Mutations in a minibinder against thioredoxin

The binder covers a thioredoxin surface made up of a helical stretch and neighbouring loops, where hydrophobic side chains lie among charged ones. All structures and outcomes here come from computed models of the complex, not from measurement.

Target sequence: MFELDKDTFETEVLQGTGYVLVDFWSEGCEPCKALMPDIQEMEKTYGEQVRFTKLDTTKARRLAIKEKVLGLPTIAIYKDGQKIDELTKEDATAANVEAMVKKYI

Starting binder, 94 residues: SRIMRLLRITKNKLIKYRKEYRKLVEEWQRTGSKKVYKKIKKLMKILKKLVKRAKRLMHGKEHEEEDDKYYIEVDQIEDPEDMLLLVEVLIELA

A model of the two together, with the target as the first chain:
């Protein structure tokens, strides 16, 4: 899973084309860390159709705020640089994330 | 709504204190004054309290026991510009 920082978020997500999934997480977020393996497994199945990425919000707080990501975990789908869907906090389950990814492919 | 109004009051205070903070930092850089430095530290404590208040307004006022593991860590924000951005986003989401 591609690890973003504030610069590569700009180039790979906001200026990117196609579908990009961004896993917004932090070291202090235990549900984020518990979910991550499931997202990595989904990448094996859907990675040719959706680009899977992750962003550590402790290293990019301004960016997370600009993207209106205040709750964690947040799994967001971007298309052509625009956030088109997201799942936040308790809604960000492995099952819900997989259903969200399938909706766009 | 009441939450929206309280957030706007918090935003206005942040704008005022950000201006004061910038002036104090400029003066401290010019003079090295310990007195000015103490004023900067006191003002930063006020700014951080305003940010915490804004966070609580979005999560409900009595949810001190909510698990912080579900939210980005705003307590480590040290830049008043980022504090103002956070409150502006909270207002938009409210």
């Amino acid at each position: 899973m591609f690890e973003l920082d504030k610069d590569t978020f700009e180039t790979e997500v906001l200026q990117g084309t196609g579908y990009v999934l961004v896993d917004f997480w932090s070291e202090g977020c235990e549900p984020c860390k518990a979910l991550m393996p499931d997202i990595q497994e989904m990448e094996k199945t859907y990675g040719e159709q959706v680009r899977f990425t992750k962003l550590d919000t402790t290293k990019a707080r301004r960016l997370a705020i600009k993207e209106k990501v205040l709750g964690l975990p947040t799994i967001a789908i971007y298309k052509d640089g625009q956030k088109i869907d997201e799942l936040t906090k308790e809604d960000a389950t492995a099952a819900n994330v997989e259903a969200m990814v399938k909706k766009y492919i | 709504s009441r939450i929206m109004r309280l957030l706007r009051i918090t935003k206005n205070k942040l704008i005022k204190y950000r201006k004061e903070y910038r002036k104090l930092v400029e003066e401290w850089q010019r003079t090295g004054s310990k007195k000015v430095y103490k004023k900067i530290k006191k003002l930063m404590k006020i700014l951080k309290k305003l940010v915490k208040r804004a966070k609580r307004l979005m999560h409900g006022k009595e949810h001190e026991e909510e698990d912080d593991k579900y939210y980005i860590e705003v307590d480590q924000i040290e830049d008043p510009e980022d504090m103002l951005l956070l409150v502006e986003v909270l207002i938009e989401l409210a």

Each trial is compared with the baseline, the best design so far, and a mutation is carried forward only where stated.

Trial 1 puts glutamate in place of Gln76, in binder helix 3, which lies against target Arg61 and hydrogen-bonds to it. In this variant, the predicted interaction is preserved. Glu76 forms a salt bridge with the same arginine, apparently an even exchange.

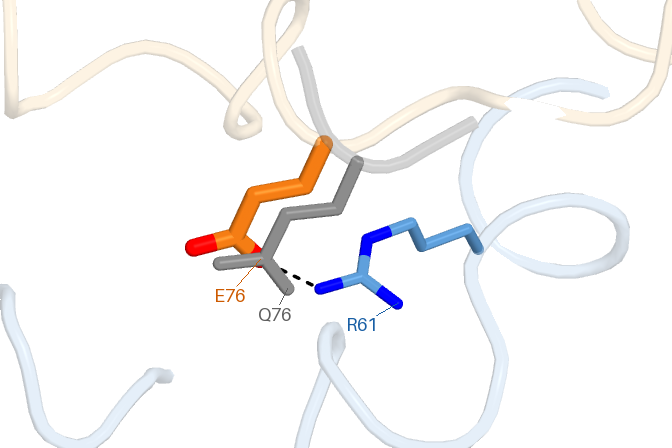
Glutamate (orange) in place of Gln76 (gray), with target Arg61 (blue). Each close-up shows one of several predicted models, with close polar atoms joined by dashes; some don't hold up in repeat predictions, and the text doesn't count them.

Trial 2 puts glycine in place of Leu86, in helix 4, which rests on target Ile65 and Leu70. With this mutation, binding is expected to be poorer. The complex cannot be modelled reliably, but glycine presumably leaves these hydrophobic residues uncovered and may loosen the helix.

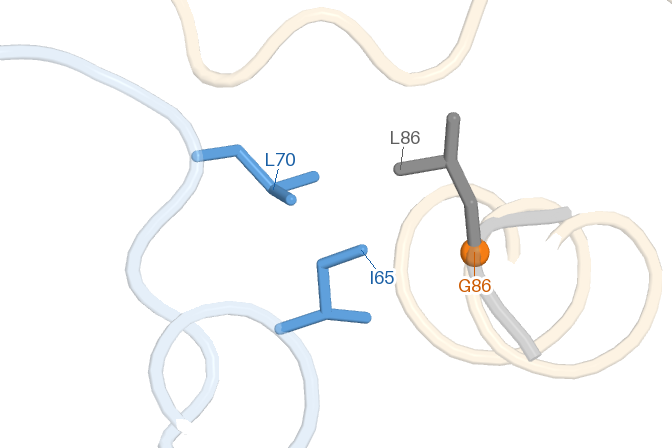
Glycine in place of Leu86, with target Ile65 and Leu70.

Trial 3 tests glutamine in place of Asp82, a helix 4 residue that packs against target Arg62 in a salt bridge. The predicted consequence for complex formation is a loss. No dependable structure emerges, though a neutral amide would forfeit the charge pairing.

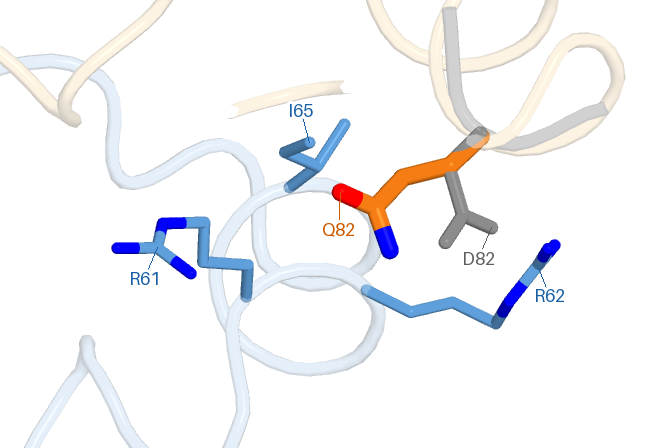
Glutamine in place of Asp82, with target Arg61, Arg62 and Ile65.

Trial 4 places tryptophan in place of Val89, in helix 4, which touches target Ile65 and Lys68. The modelled interaction is greatly weakened. The binder's placement is uncertain; the bulky indole probably cannot fit where valine sits.

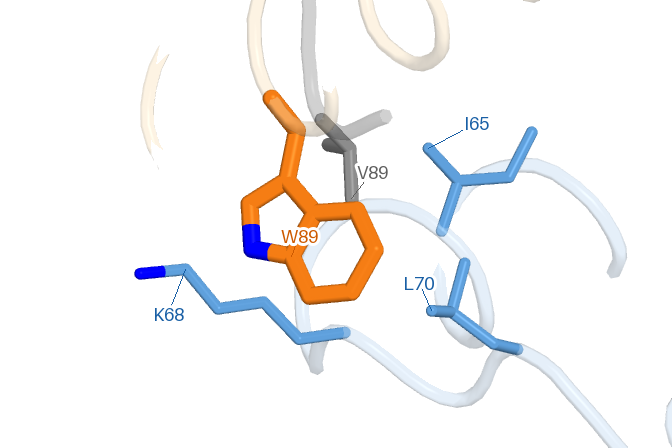
Tryptophan in place of Val89, with target Ile65, Lys68 and Leu70.

Trial 5 has alanine in place of Asp79, a loop residue salt-bridged to target Arg62. If this change is made, predicted binding is comparable. Ala79 holds no lasting contact, so the bridge seems dispensable, perhaps because binder Asp82 pairs with the same arginine.

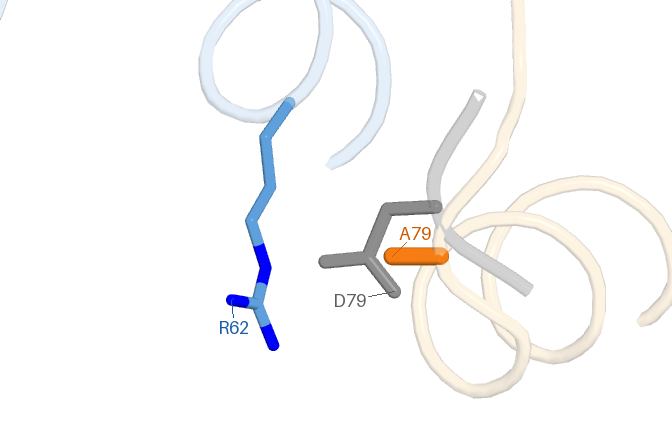
Alanine in place of Asp79, with target Arg62.

Trial 6 puts alanine in place of Glu92, in helix 4, which forms a salt bridge with target Lys68. This makes no real difference to computed binding. The bridge disappears, while binder Lys55 reaches target Leu70 and binder Glu81 pairs with target Arg62, which may compensate.

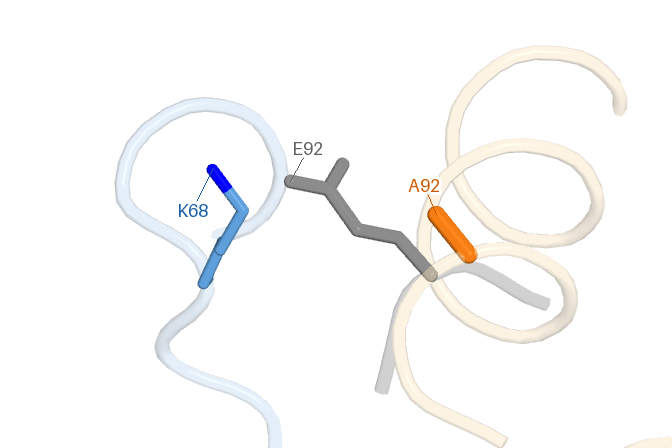
Alanine in place of Glu92, with target Lys68.

Trial 7 tests aspartate in place of Val89, the neighbour of target Ile65 and Lys68. In this variant, the predicted interaction is much weaker. There is no trustworthy structure to inspect, but burying a carboxylate against isoleucine would strip it of water at considerable cost.

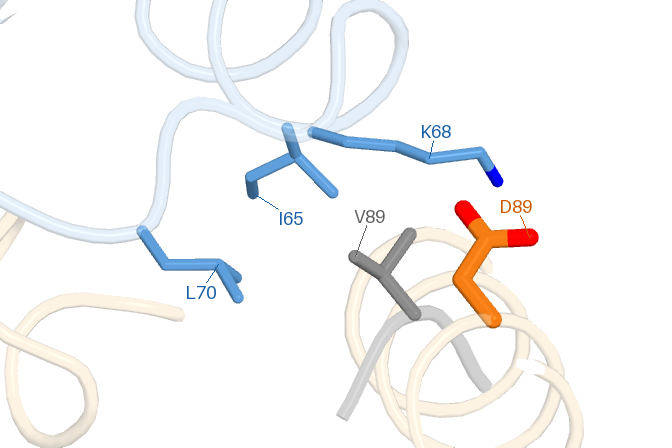
Aspartate in place of Val89, with target Ile65, Lys68 and Leu70.

Trial 8 has glutamate in place of Val89, at the same contact with target Ile65 and Lys68. Binding is expected to be poorer. The arrangement is again unresolved. Charge probably suits this spot badly, although glutamate's extra length may let it reach water more easily than aspartate.

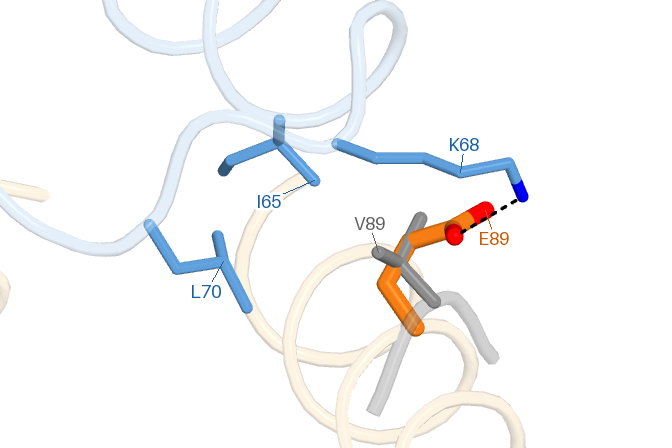
Glutamate in place of Val89, with target Ile65, Lys68 and Leu70.

Trial 9 puts alanine in place of Ile77, a loop residue that only grazes target Arg61 and Ile65. The predicted effect on complex formation is negligible. Ala77 has no persistent contact, and the binder shifts, trading hydrogen bonds to target Leu72 and Lys89 for new ones to Leu70 and Glu90. These changes may cancel.

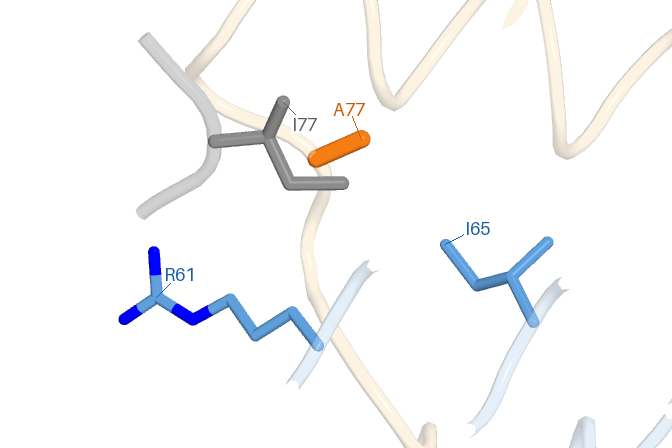
Alanine in place of Ile77, with target Arg61 and Ile65.

Trial 10 tests glycine in place of Val89, removing the side chain that meets target Ile65 and Lys68. The modelled interaction is weakened, and the binder cannot be placed with confidence. Since bulk, charge and truncation all cost something here, the position appears to need a compact hydrophobic group.

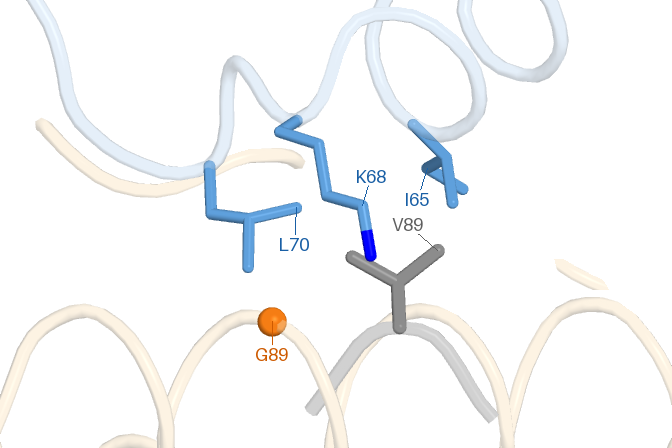
Glycine in place of Val89, with target Ile65, Lys68 and Leu70.

Trial 11 puts isoleucine in place of Glu73, in helix 3, which makes only glancing contact with target Arg61. With this mutation, binding is predicted to be better, and the variant becomes the baseline. Ile73 nestles against target Thr57, Val69, Leu70 and Leu72, a largely nonpolar patch that likely suits it better than a carboxylate. The binder also shifts, gaining a salt bridge from its Lys61 to target Glu90 and losing that from its Glu92 to target Lys68.

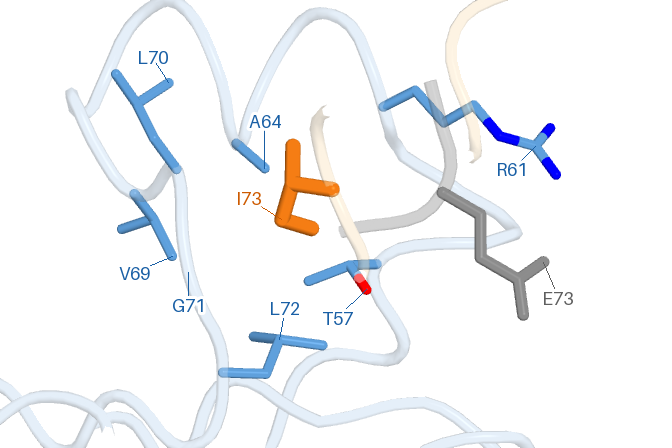
Isoleucine in place of Glu73, with target Thr57, Arg61, Val69, Leu70 and Leu72.

Trial 12 has isoleucine in place of Tyr70, in helix 3, which contacts target Pro31, Pro73, Lys89 and Glu90 and shares a backbone hydrogen bond with target Leu72. The computed consequence is a loss of binding strength. Ile70 keeps no stable contact, suggesting that a branched side chain cannot span the surface the ring covers.

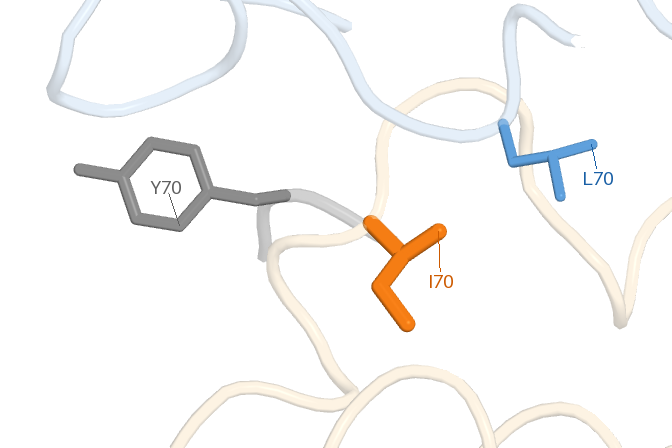
Isoleucine in place of Tyr70, with target Leu70 and the old binder superimposed on the new pose.

Trial 13 tests leucine in place of Lys55, in helix 2, which has no consistent target contact in the baseline. In this variant, the predicted interaction is greatly strengthened, and the mutation is carried forward. Leu55 settles on target Leu70, probably helping binder Ile73 and Leu86 shield that side chain from water.

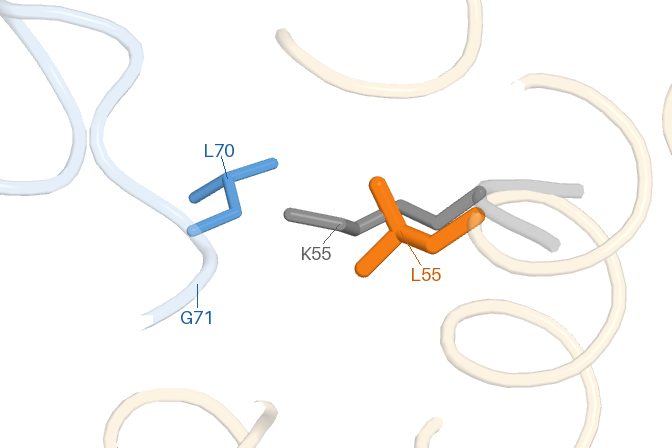
Leucine in place of Lys55, with target Leu70 and Gly71.

Trial 14 puts glycine in place of Tyr70, which still lies against target Pro31, Pro73, Lys89 and Glu90. If this change is made, binding is expected to be far poorer. The backbone hydrogen bond to target Leu72 survives, but the ring's packing is gone, as is that of binder His59 against target Lys89. The side chain therefore seems to supply much of this position's value.

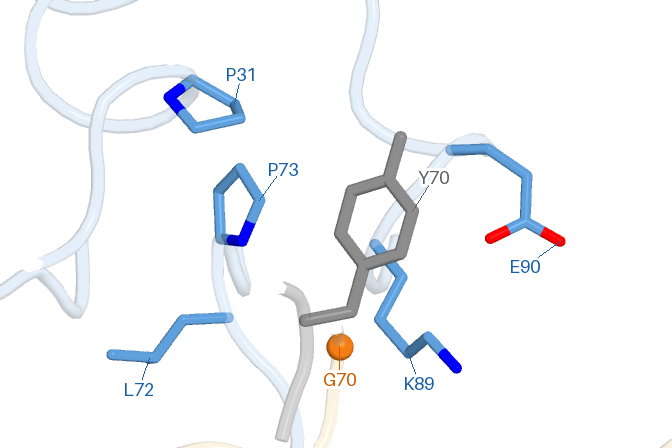
Glycine in place of Tyr70, with target Pro31, Leu72, Pro73, Lys89 and Glu90.

Trial 15 has tyrosine in place of Ile72, in helix 3, which now touches target Gly28. Predicted complex formation shows little difference. Tyr72 reaches target Gly28, Cys29 and Leu72, so wider contact does not by itself bring a gain.

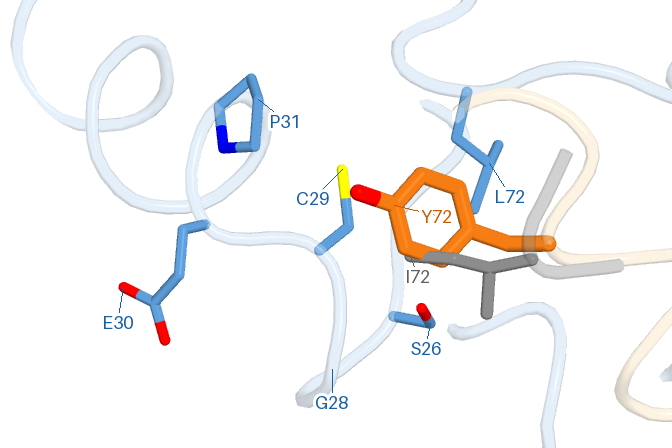
Tyrosine in place of Ile72, with target Gly28, Cys29 and Leu72.

Trial 16 tests valine in place of Ile73, which sits against target Thr57, Val69, Leu70 and Leu72. The modelled interaction is preserved. Valine keeps all of these partners except Val69, and apparently covers enough of the patch despite being one carbon smaller.

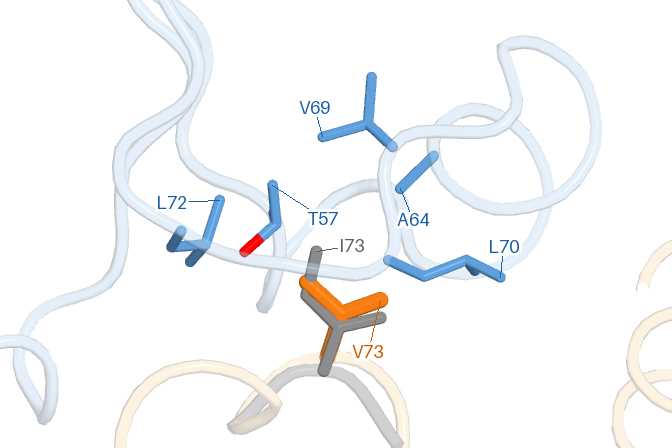
Valine in place of Ile73, with target Thr57, Val69, Leu70 and Leu72.

Trial 17 puts glutamine in place of Glu81, in helix 4, which just brushes target Arg62. With this mutation, binding is predicted to be better, and it joins the baseline. Gln81 remains just as marginal, while binder Asp82 gains packing against Arg62. That packing also appears in trial 16 without benefit, so the contacts do not explain the result.

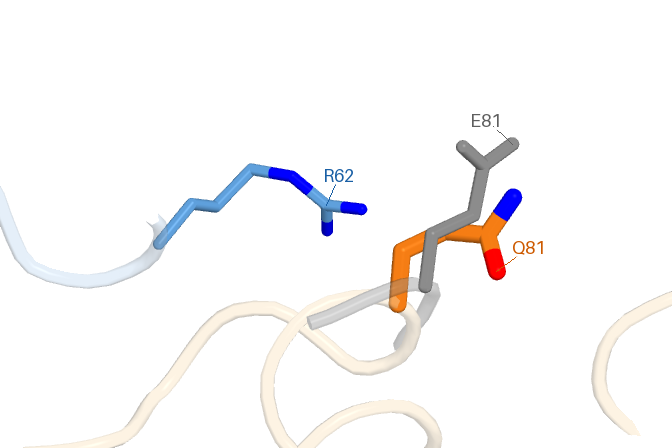
Glutamine in place of Glu81, with target Arg62.

Trial 18 has glutamine in place of Leu86, which lies across target Ile65 and Leu70. The predicted consequence is a large loss. Gln86 retains Ile65 but not Leu70, and its polar amide is probably a poor match for this hydrophobic surface.

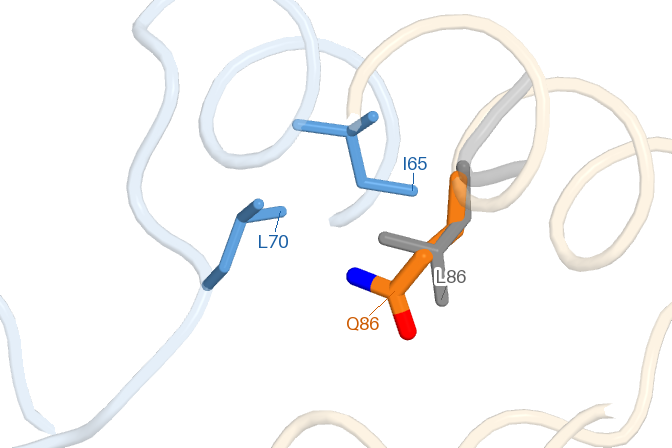
Glutamine in place of Leu86, with target Ile65 and Leu70.

The best design overall carries leucine in place of Lys55, isoleucine in place of Glu73 and glutamine in place of Glu81. It is predicted to bind far better than the start, with a confidently modelled interface.

Final binder: SRIMRLLRITKNKLIKYRKEYRKLVEEWQRTGSKKVYKKIKKLMKILKKLVKRALRLMHGKEHEEEDDKYYIIVDQIEDPQDMLLLVEVLIELA

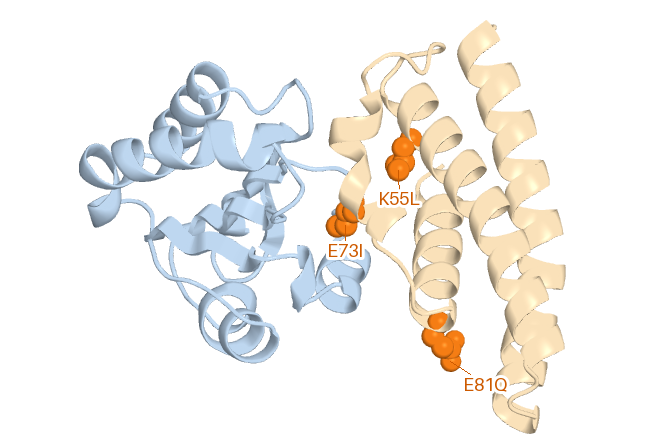
The whole final complex, with the target pale blue, the binder pale orange and side chains that differ from the start as orange spheres.

The predictions favor a binder that surrounds target Ile65 and Leu70 with aliphatic side chains: leucine at binder positions 55 and 86, isoleucine or valine at 73, and a compact valine at 89. They also favor tyrosine at binder position 70, against target Pro31, and aspartate at 82, paired with target Arg62. Glutamine is preferred to glutamate at binder position 81, for unclear reasons.

The models tolerate the substitutions tried at binder positions 72, 76, 77, 79 and 92, even where a salt bridge is lost. They disfavor glycine at 70, 86 or 89, isoleucine at 70, glutamine at 82 or 86, and a bulky or acidic side chain at 89.